The target is a DUF1878 domain-containing protein from Peptostreptococcaceae, or possibly one domain of it. Its site is a largely helical surface that mixes hydrophobic and charged side chains, and the binder is a 70-residue minibinder. All structures and outcomes here are computed, and none rests on a binding measurement.

Target sequence: MCGIDIDIMRKFDFIEFRQDLLFRNTGLDRVLFEYEITRKQYEDLKDLMNNYEVLISKNEEVNHNQFEQDIYNIVIQQSGNTYFVESLVLEFYKQEMYKEVFTSLYAHMDKRKFRSSNFNK

Starting binder: SDEAEERRQRAIDIVSYFLDELRDEIIANPGGKLTDESKQRIISRLTSELINNGVDQRIIDFQVKDILAL

Predicted complex (target, then binder):
């Protein structure tokens, strides 16, 4: 009897990841859900953010356009979507994650543009 | 709150249980396929358990939609 197909295994992992996002429902989780990010893509995004934080901590020059291209290479279904990248980096920042990336590359953004609506108030 | 966290964990456990049943059905069937009847039966039981545990219907609908795409 053949084992379960790798593609089916990926589909189950995707569904399990999405259930975690739906039930946790933080601002970051909603971005990951809305843009259909897989668990693998999310892990790769965290690795990328960590790598940029290391570069920044060493006072190495980081480039905004290259950063966004690196994001698009991980999440190819959102290639060119600057709003996705801005939303992602802001939600990481709100979670106290990878803060140096936001302050180095995105601090110029108007905070009012990224203020979330409070649907319950 | 601790109660909200417990309800969330129960909902996750319920979904995981029924995803395991789906996985077991796929492994047991020749060709690795679910029948429509098996899929609908599991969705019906999953939905009932989530409702009984106070899960929002919109969240249930998203979970069912993902399973139907399997």
């Amino acid at each position: 009897m053949c084992g379960i197909d790798i593609d089916i295994m990926r589909k189950f992992d995707f569904i399990e990841f999405r259930q975690d996002l739906l039930f946790r429902n933080t601002g970051l989780d909603r971005v990951l859900f809305e843009y259909e990010i897989t668990r693998k893509q999310y892990e790769d995004l965290k690795d990328l953010m960590n790598n940029y934080e290391v570069l920044i901590s060493k006072n190495e020059e980081v480039n905004h356009n290259q950063f966004e291209q690196d994001i698009y290479n991980i999440v190819i279904q959102q290639s060119g979507n600057t709003y996705f990248v801005e939303s992602l980096v802001l939600e990481f920042y709100k979670q106290e994650m990878y803060k140096e990336v936001f302050t180095s590359l995105y601090a110029h953004m108007d905070k009012r543009k990224f203020r979330s609506s409070n649907f319950n108030k | 709150s601790d109660e909200a966290e417990e309800r969330r964990q129960r909902a996750i456990d319920i979904v995981s249980y029924f995803l395991d049943e789906l996985r077991d059905e796929i492994i047991a069937n020749p060709g690795g396929k679910l029948t429509d009847e098996s899929k609908q039966r599991i969705i019906s039981r999953l939905t009932s358990e989530l409702i009984n545990n106070g899960v929002d219907q919109r969240i249930i609908d998203f979970q069912v939609k993902d399973i139907l795409a399997l």

The starting binder, the initial running best, meets the target mainly through its first and third helices. Every replacement is in the binder.

The mutant with phenylalanine in place of Leu22 and isoleucine in place of Arg23 is predicted to be a far weaker binder than the running best. Leu22 packs against target Phe12, and Arg23 forms a salt bridge with target Glu16. The mutant has no reliable pose, so added bulk and lost charge remain only possible causes.

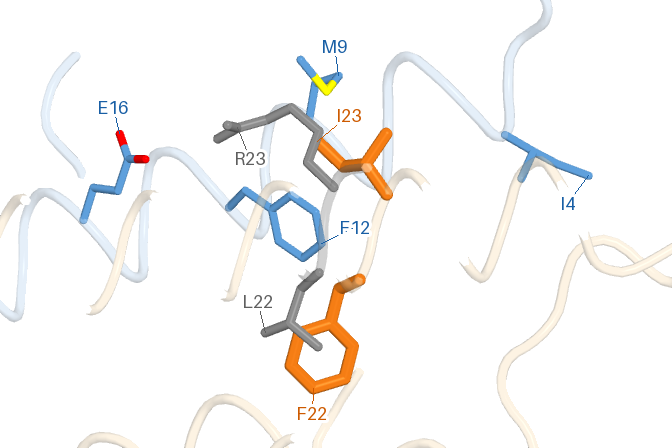
Phenylalanine at 22 and isoleucine at 23 near target Phe12 and Glu16, with old side chains gray, new ones orange and target residues blue. These views use one predicted model apiece and draw its polar contacts as dashes; the discussion ignores those that don't recur across predictions.

With threonine in place of Ala28 and glutamate in place of Asp66, predicted binding is reduced. Ala28 has no steady target contact, whereas Asp66 lies against target Ile15 and pairs with target Arg18. Glutamate's extra length may misplace the charge, though no pose is dependable enough to tell.

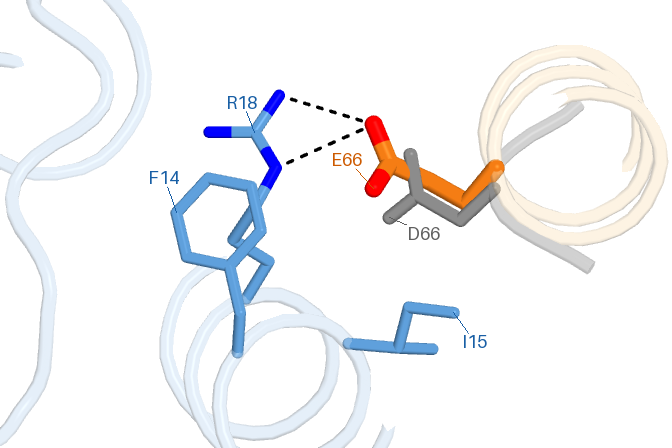
Glutamate in place of Asp66, near target Ile15 and Arg18.

Given arginine in place of Leu19 and glycine in place of Leu22, engagement with the target likely fades sharply. Both leucines touch target Phe12, and Leu19 also meets target Ile15 and Glu16. No convincing pose emerges, plausibly because hydrophobic packing is lost and glycine loosens the helix.

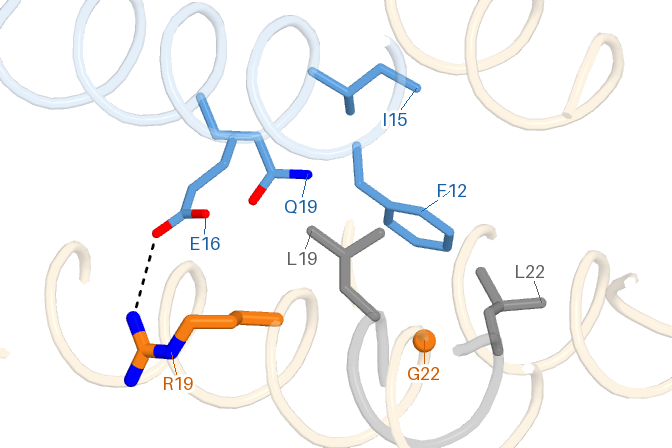
Arginine at 19 and glycine at 22, near target Phe12, Ile15 and Glu16.

The mutant with alanine in place of Val15 and tyrosine in place of Arg23 is a stronger binder in the model. Alanine retains valine's contact with target Gln19, while tyrosine trades the salt bridge to target Glu16 for packing on target Phe12. Aromatic contact and reduced bulk at 15 could each contribute. This mutant becomes the running best.

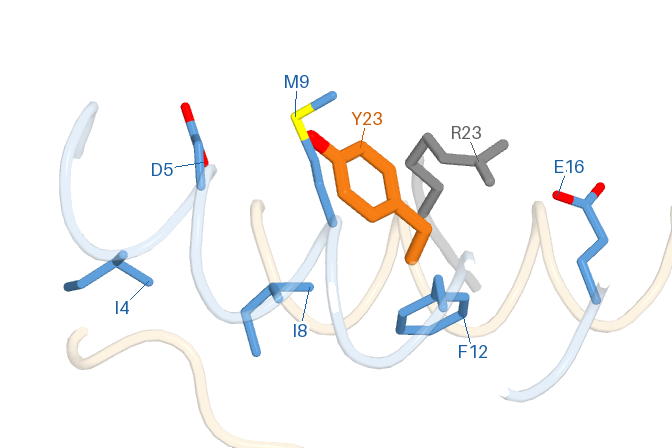
Tyrosine in place of Arg23, near target Ile8, Phe12 and Glu16.

With lysine in place of both Tyr23 and Gly32, predicted binding is roughly maintained. Lys23 keeps the contact with target Phe12, adds target Met9 and restores a salt bridge to target Glu16, although binder Asp20 now lies near that like charge. Lys32 has no steady partner. A long cationic side chain apparently can substitute for the ring, but the running best is unchanged.

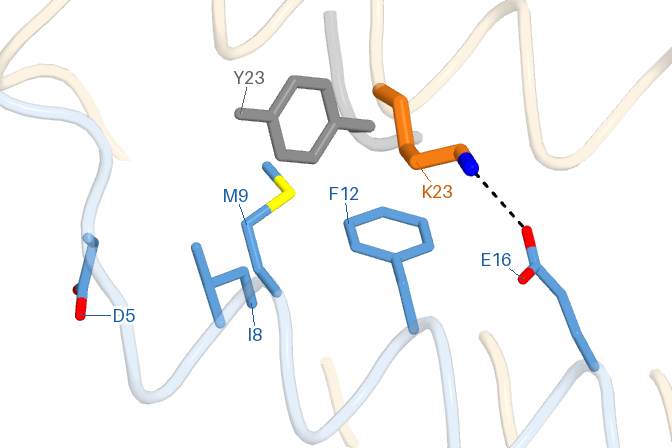
Lysine in place of Tyr23, near target Met9, Phe12 and Glu16.

Engagement likely falls steeply with aspartate in place of Tyr23 and valine in place of Ile59. Tyr23 covers target Phe12, and Ile59 touches target Leu22 and Phe23. The mutant cannot be placed reliably; shorter side chains at both patches, and an acid near target Glu16, may be responsible.

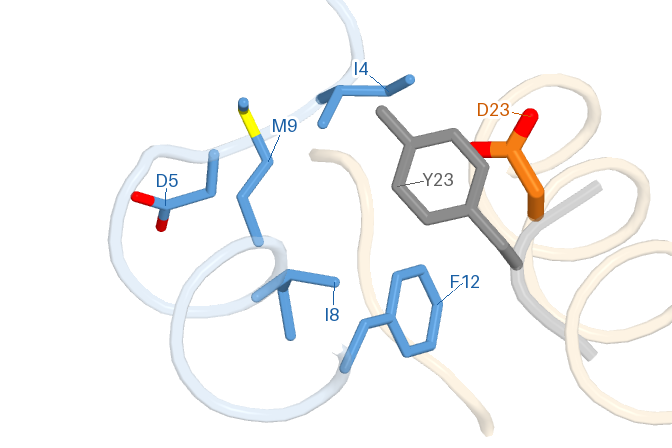
Aspartate in place of Tyr23, near target Ile8, Met9 and Phe12.

The mutant with leucine in place of Tyr23 and glutamine in place of Leu70 is expected to bind far more weakly. Both original residues meet target Phe12, and Leu70 also rests on target Lys11 and Ile15. No trustworthy pose results, perhaps because a smaller residue and a polar one cover this patch poorly.

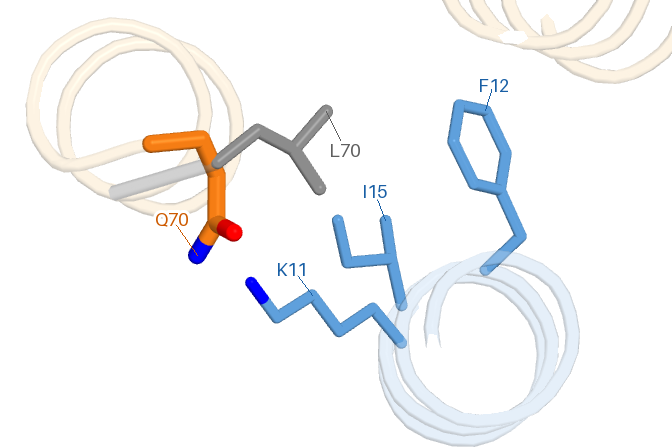
Glutamine in place of Leu70, laid onto the earlier design's pose, near target Lys11, Phe12 and Ile15.

With valine in place of Ile12 and glycine in place of Tyr23, modelled binding is greatly reduced, and the pose is uncertain. Ile12 packs on target Phe23 and Tyr23 on target Phe12, so trimming both presumably weakens the hold at either end of the site.

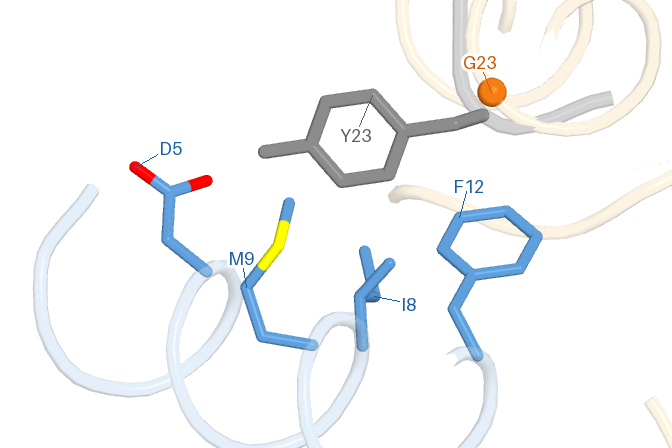
Glycine in place of Tyr23, near target Ile8, Met9 and Phe12.

Given tryptophan in place of Leu22 and glutamate in place of Gln63, engagement likely drops sharply. Leu22 sits against target Phe12, and Gln63 hydrogen-bonds to target Gln19. With no secure pose, either crowding by the indole or a partly buried charge could be the cause.

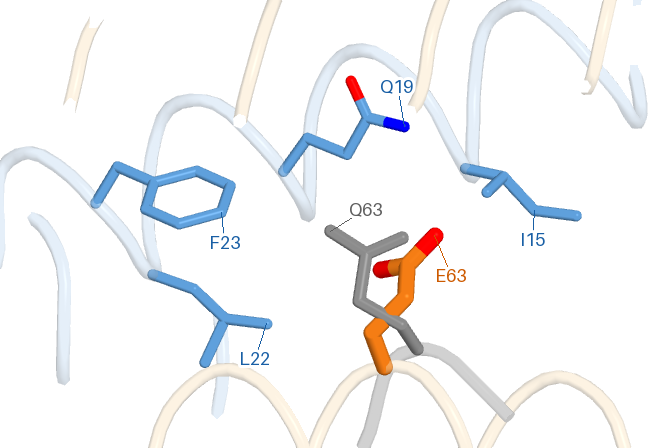
Glutamate in place of Gln63, laid onto the earlier design's pose, near target Gln19, Leu22 and Phe23.

The mutant with arginine in place of both Ile12 and Ser16 is predicted to bind more strongly. Arg12 preserves the packing on target Phe23. Where serine only grazes the target, Arg16 hydrogen-bonds to target Gln19 and the backbone of target Glu16, and forms a salt bridge with target Asp20. Positive charge seems to suit this acidic stretch, and both arginines are carried forward.

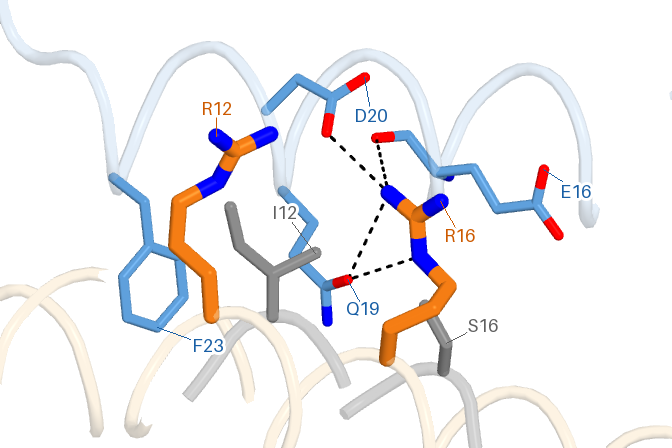
Arginines at 12 and 16, near target Glu16, Gln19, Asp20 and Phe23.

With leucine in place of Phe62 and isoleucine in place of Gln63, predicted binding is enhanced. Leu62 keeps target Leu22 and Phe33 and adds target Phe119, which binder Ile59 now also touches. Ile63 gives up the hydrogen bond to target Gln19 but packs on that residue and target Phe23. Meanwhile, binder Arg16 forms a salt bridge with target Glu16. Better hydrophobic fit may outweigh the lost hydrogen bonding, and this mutant becomes the running best.

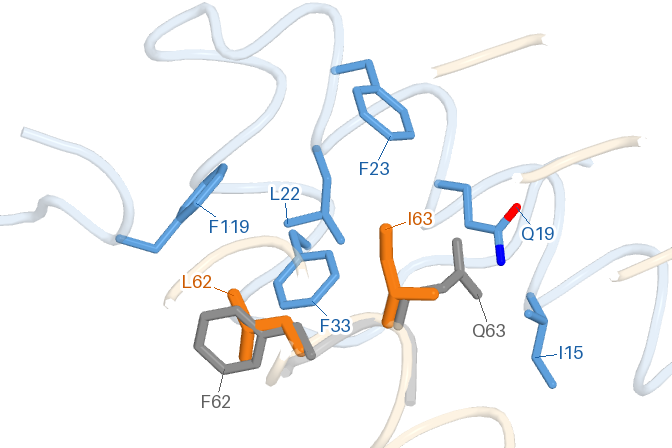
Leucine at 62 and isoleucine at 63, near target Gln19, Leu22, Phe23, Phe33 and Phe119.

Engagement likely fades markedly with isoleucine in place of Leu22 and leucine in place of Asp66. Ile22 still meets target Phe12, but Leu66 loses target Ile15 and merely rests against target Arg18. Binder Ile26 and Ile59 also shed contacts. The missing salt bridge is a plausible cause, though branching at 22 may contribute.

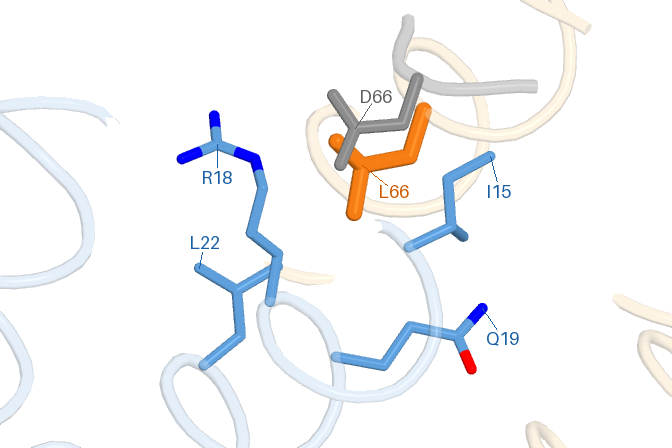
Leucine in place of Asp66, near target Ile15 and Arg18.

The mutant with valine in place of Ile27 and phenylalanine in place of Leu62 shows little difference in predicted binding and is not kept. Val27 only brushes target Ile4, while Phe62 reaches the same target residues as leucine: Leu22, Phe33 and Phe119. This suggests that the earlier gain owes more to Ile63 than to Leu62.

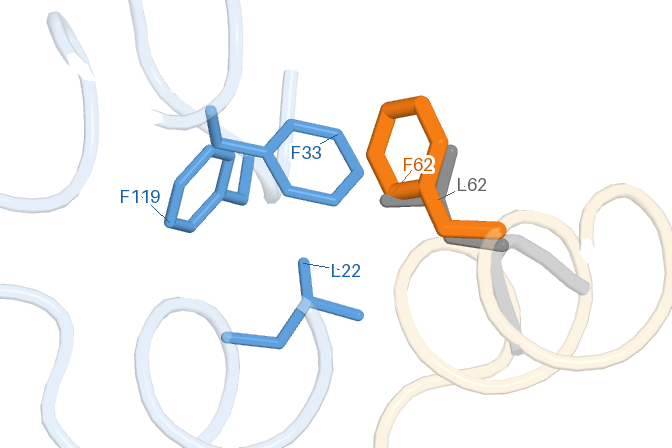
Phenylalanine in place of Leu62, near target Leu22, Phe33 and Phe119.

With tyrosine in place of Arg8 and lysine in place of Arg58, binding is presumably maintained. Tyr8 keeps target Phe23 and adds target Arg24, but binder Arg12 loses its contact with that phenylalanine. Lys58 drops arginine's faint contact with the target's terminal loop. These shifts may cancel, and the running best stands.

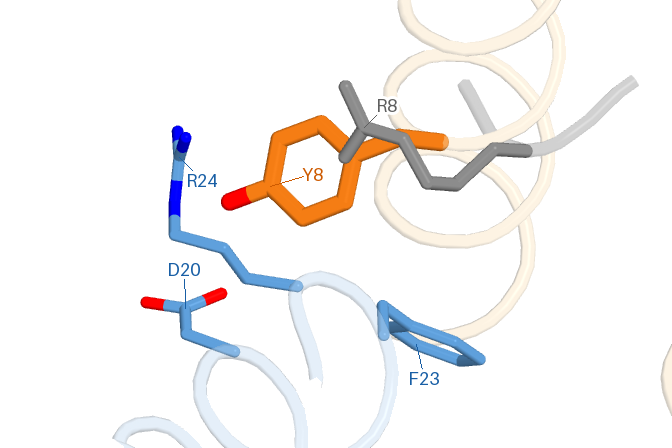
Tyrosine in place of Arg8, near target Phe23 and Arg24.

Given histidine in place of Leu19 and alanine in place of Val55, engagement likely weakens. His19 touches target Phe12, Ile15 and Glu16 just as leucine does, but is more polar. Ala55 loses valine's contact with target Phe23. Either change could make the packing less favorable.

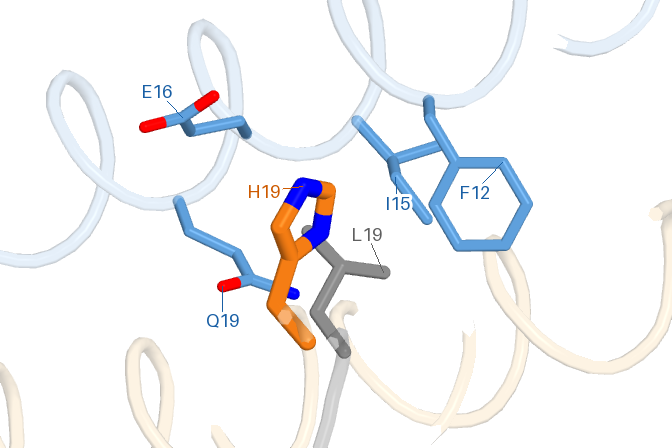
Histidine in place of Leu19, near target Phe12, Ile15 and Glu16.

The mutant with glutamine in place of Arg12 and phenylalanine in place of Arg58 is predicted to bind about as well as the running best, which is retained. Arg12 by now forms a salt bridge with target Asp20; glutamine substitutes a hydrogen bond and stays on target Phe23. Phe58 packs on target Phe119 and Lys121, but binder Leu62 loses the former, so the new contact may simply displace an old one.

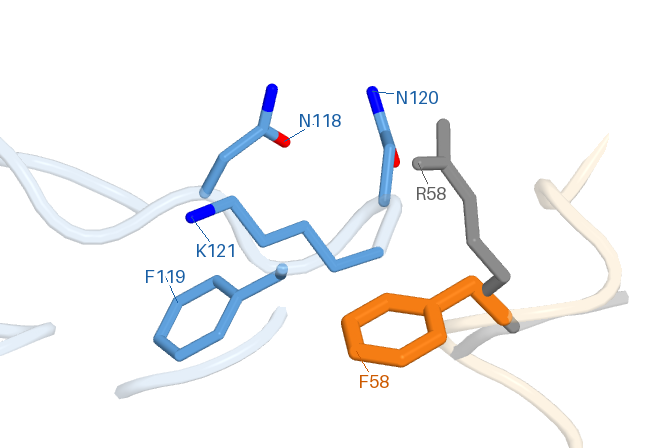
Phenylalanine in place of Arg58, near target Phe119 and Lys121.

With lysine in place of Leu19 and phenylalanine in place of Val55, predicted binding is severely reduced. Lys19 gains a salt bridge to target Glu16 but loses target Ile15, while Phe55 retains target Phe23. Together with the arginine and histidine mutants, this suggests that position 19 needs a nonpolar side chain, although none isolates that effect.

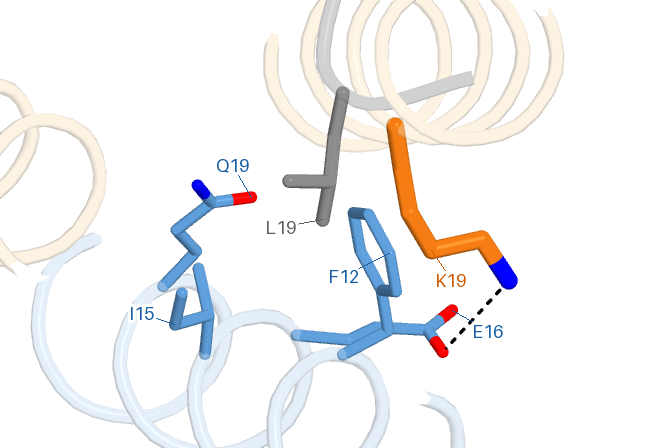
Lysine in place of Leu19, near target Phe12, Ile15 and Glu16.

The best design overall carries Arg12, Ala15, Arg16, Tyr23, Leu62 and Ile63. It is predicted to bind far more strongly than the starting binder, with a confidently modelled interface.

Final binder: SDEAEERRQRARDIARYFLDELYDEIIANPGGKLTDESKQRIISRLTSELINNGVDQRIIDLIVKDILAL

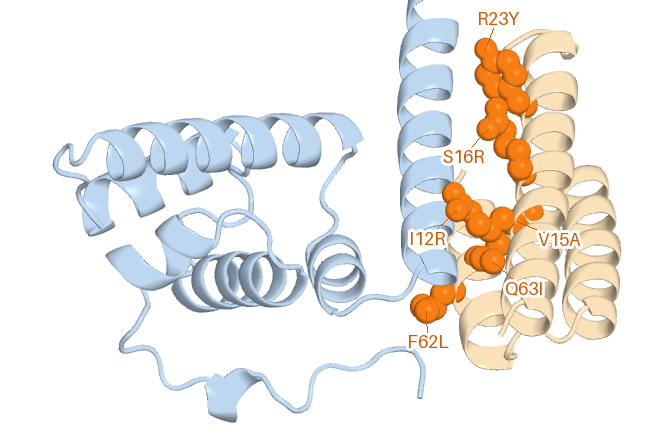
The whole final complex, with the target pale blue, the binder pale orange and side chains that differ from the start as orange spheres.

The predictions favor a binder that covers two hydrophobic patches and complements the charges between them, although paired replacements leave individual contributions uncertain. The patch formed by target Ile8, Phe12 and Ile15 takes binder leucines at 19, 22 and 70, isoleucine at 26, and tyrosine or lysine at 23. The patch formed by target Leu22, Phe23, Phe33 and Phe119 takes binder Val55, Ile59, Ile63 and leucine or phenylalanine at 62, with small Ala15 alongside. Target Glu16 and Asp20 suit arginine at binder position 16 and arginine or glutamine at 12, while target Arg18 suits binder Asp66. Binder positions 8 and 58 appear tolerant.

The predictions argue against polar or charged residues at binder positions 19 and 70, a change of size or shape at 22, short or aliphatic residues at 23, an acid at 63, and any of the tested replacements of Asp66. A new salt bridge does not by itself promise stronger predicted binding, particularly where it costs hydrophobic packing.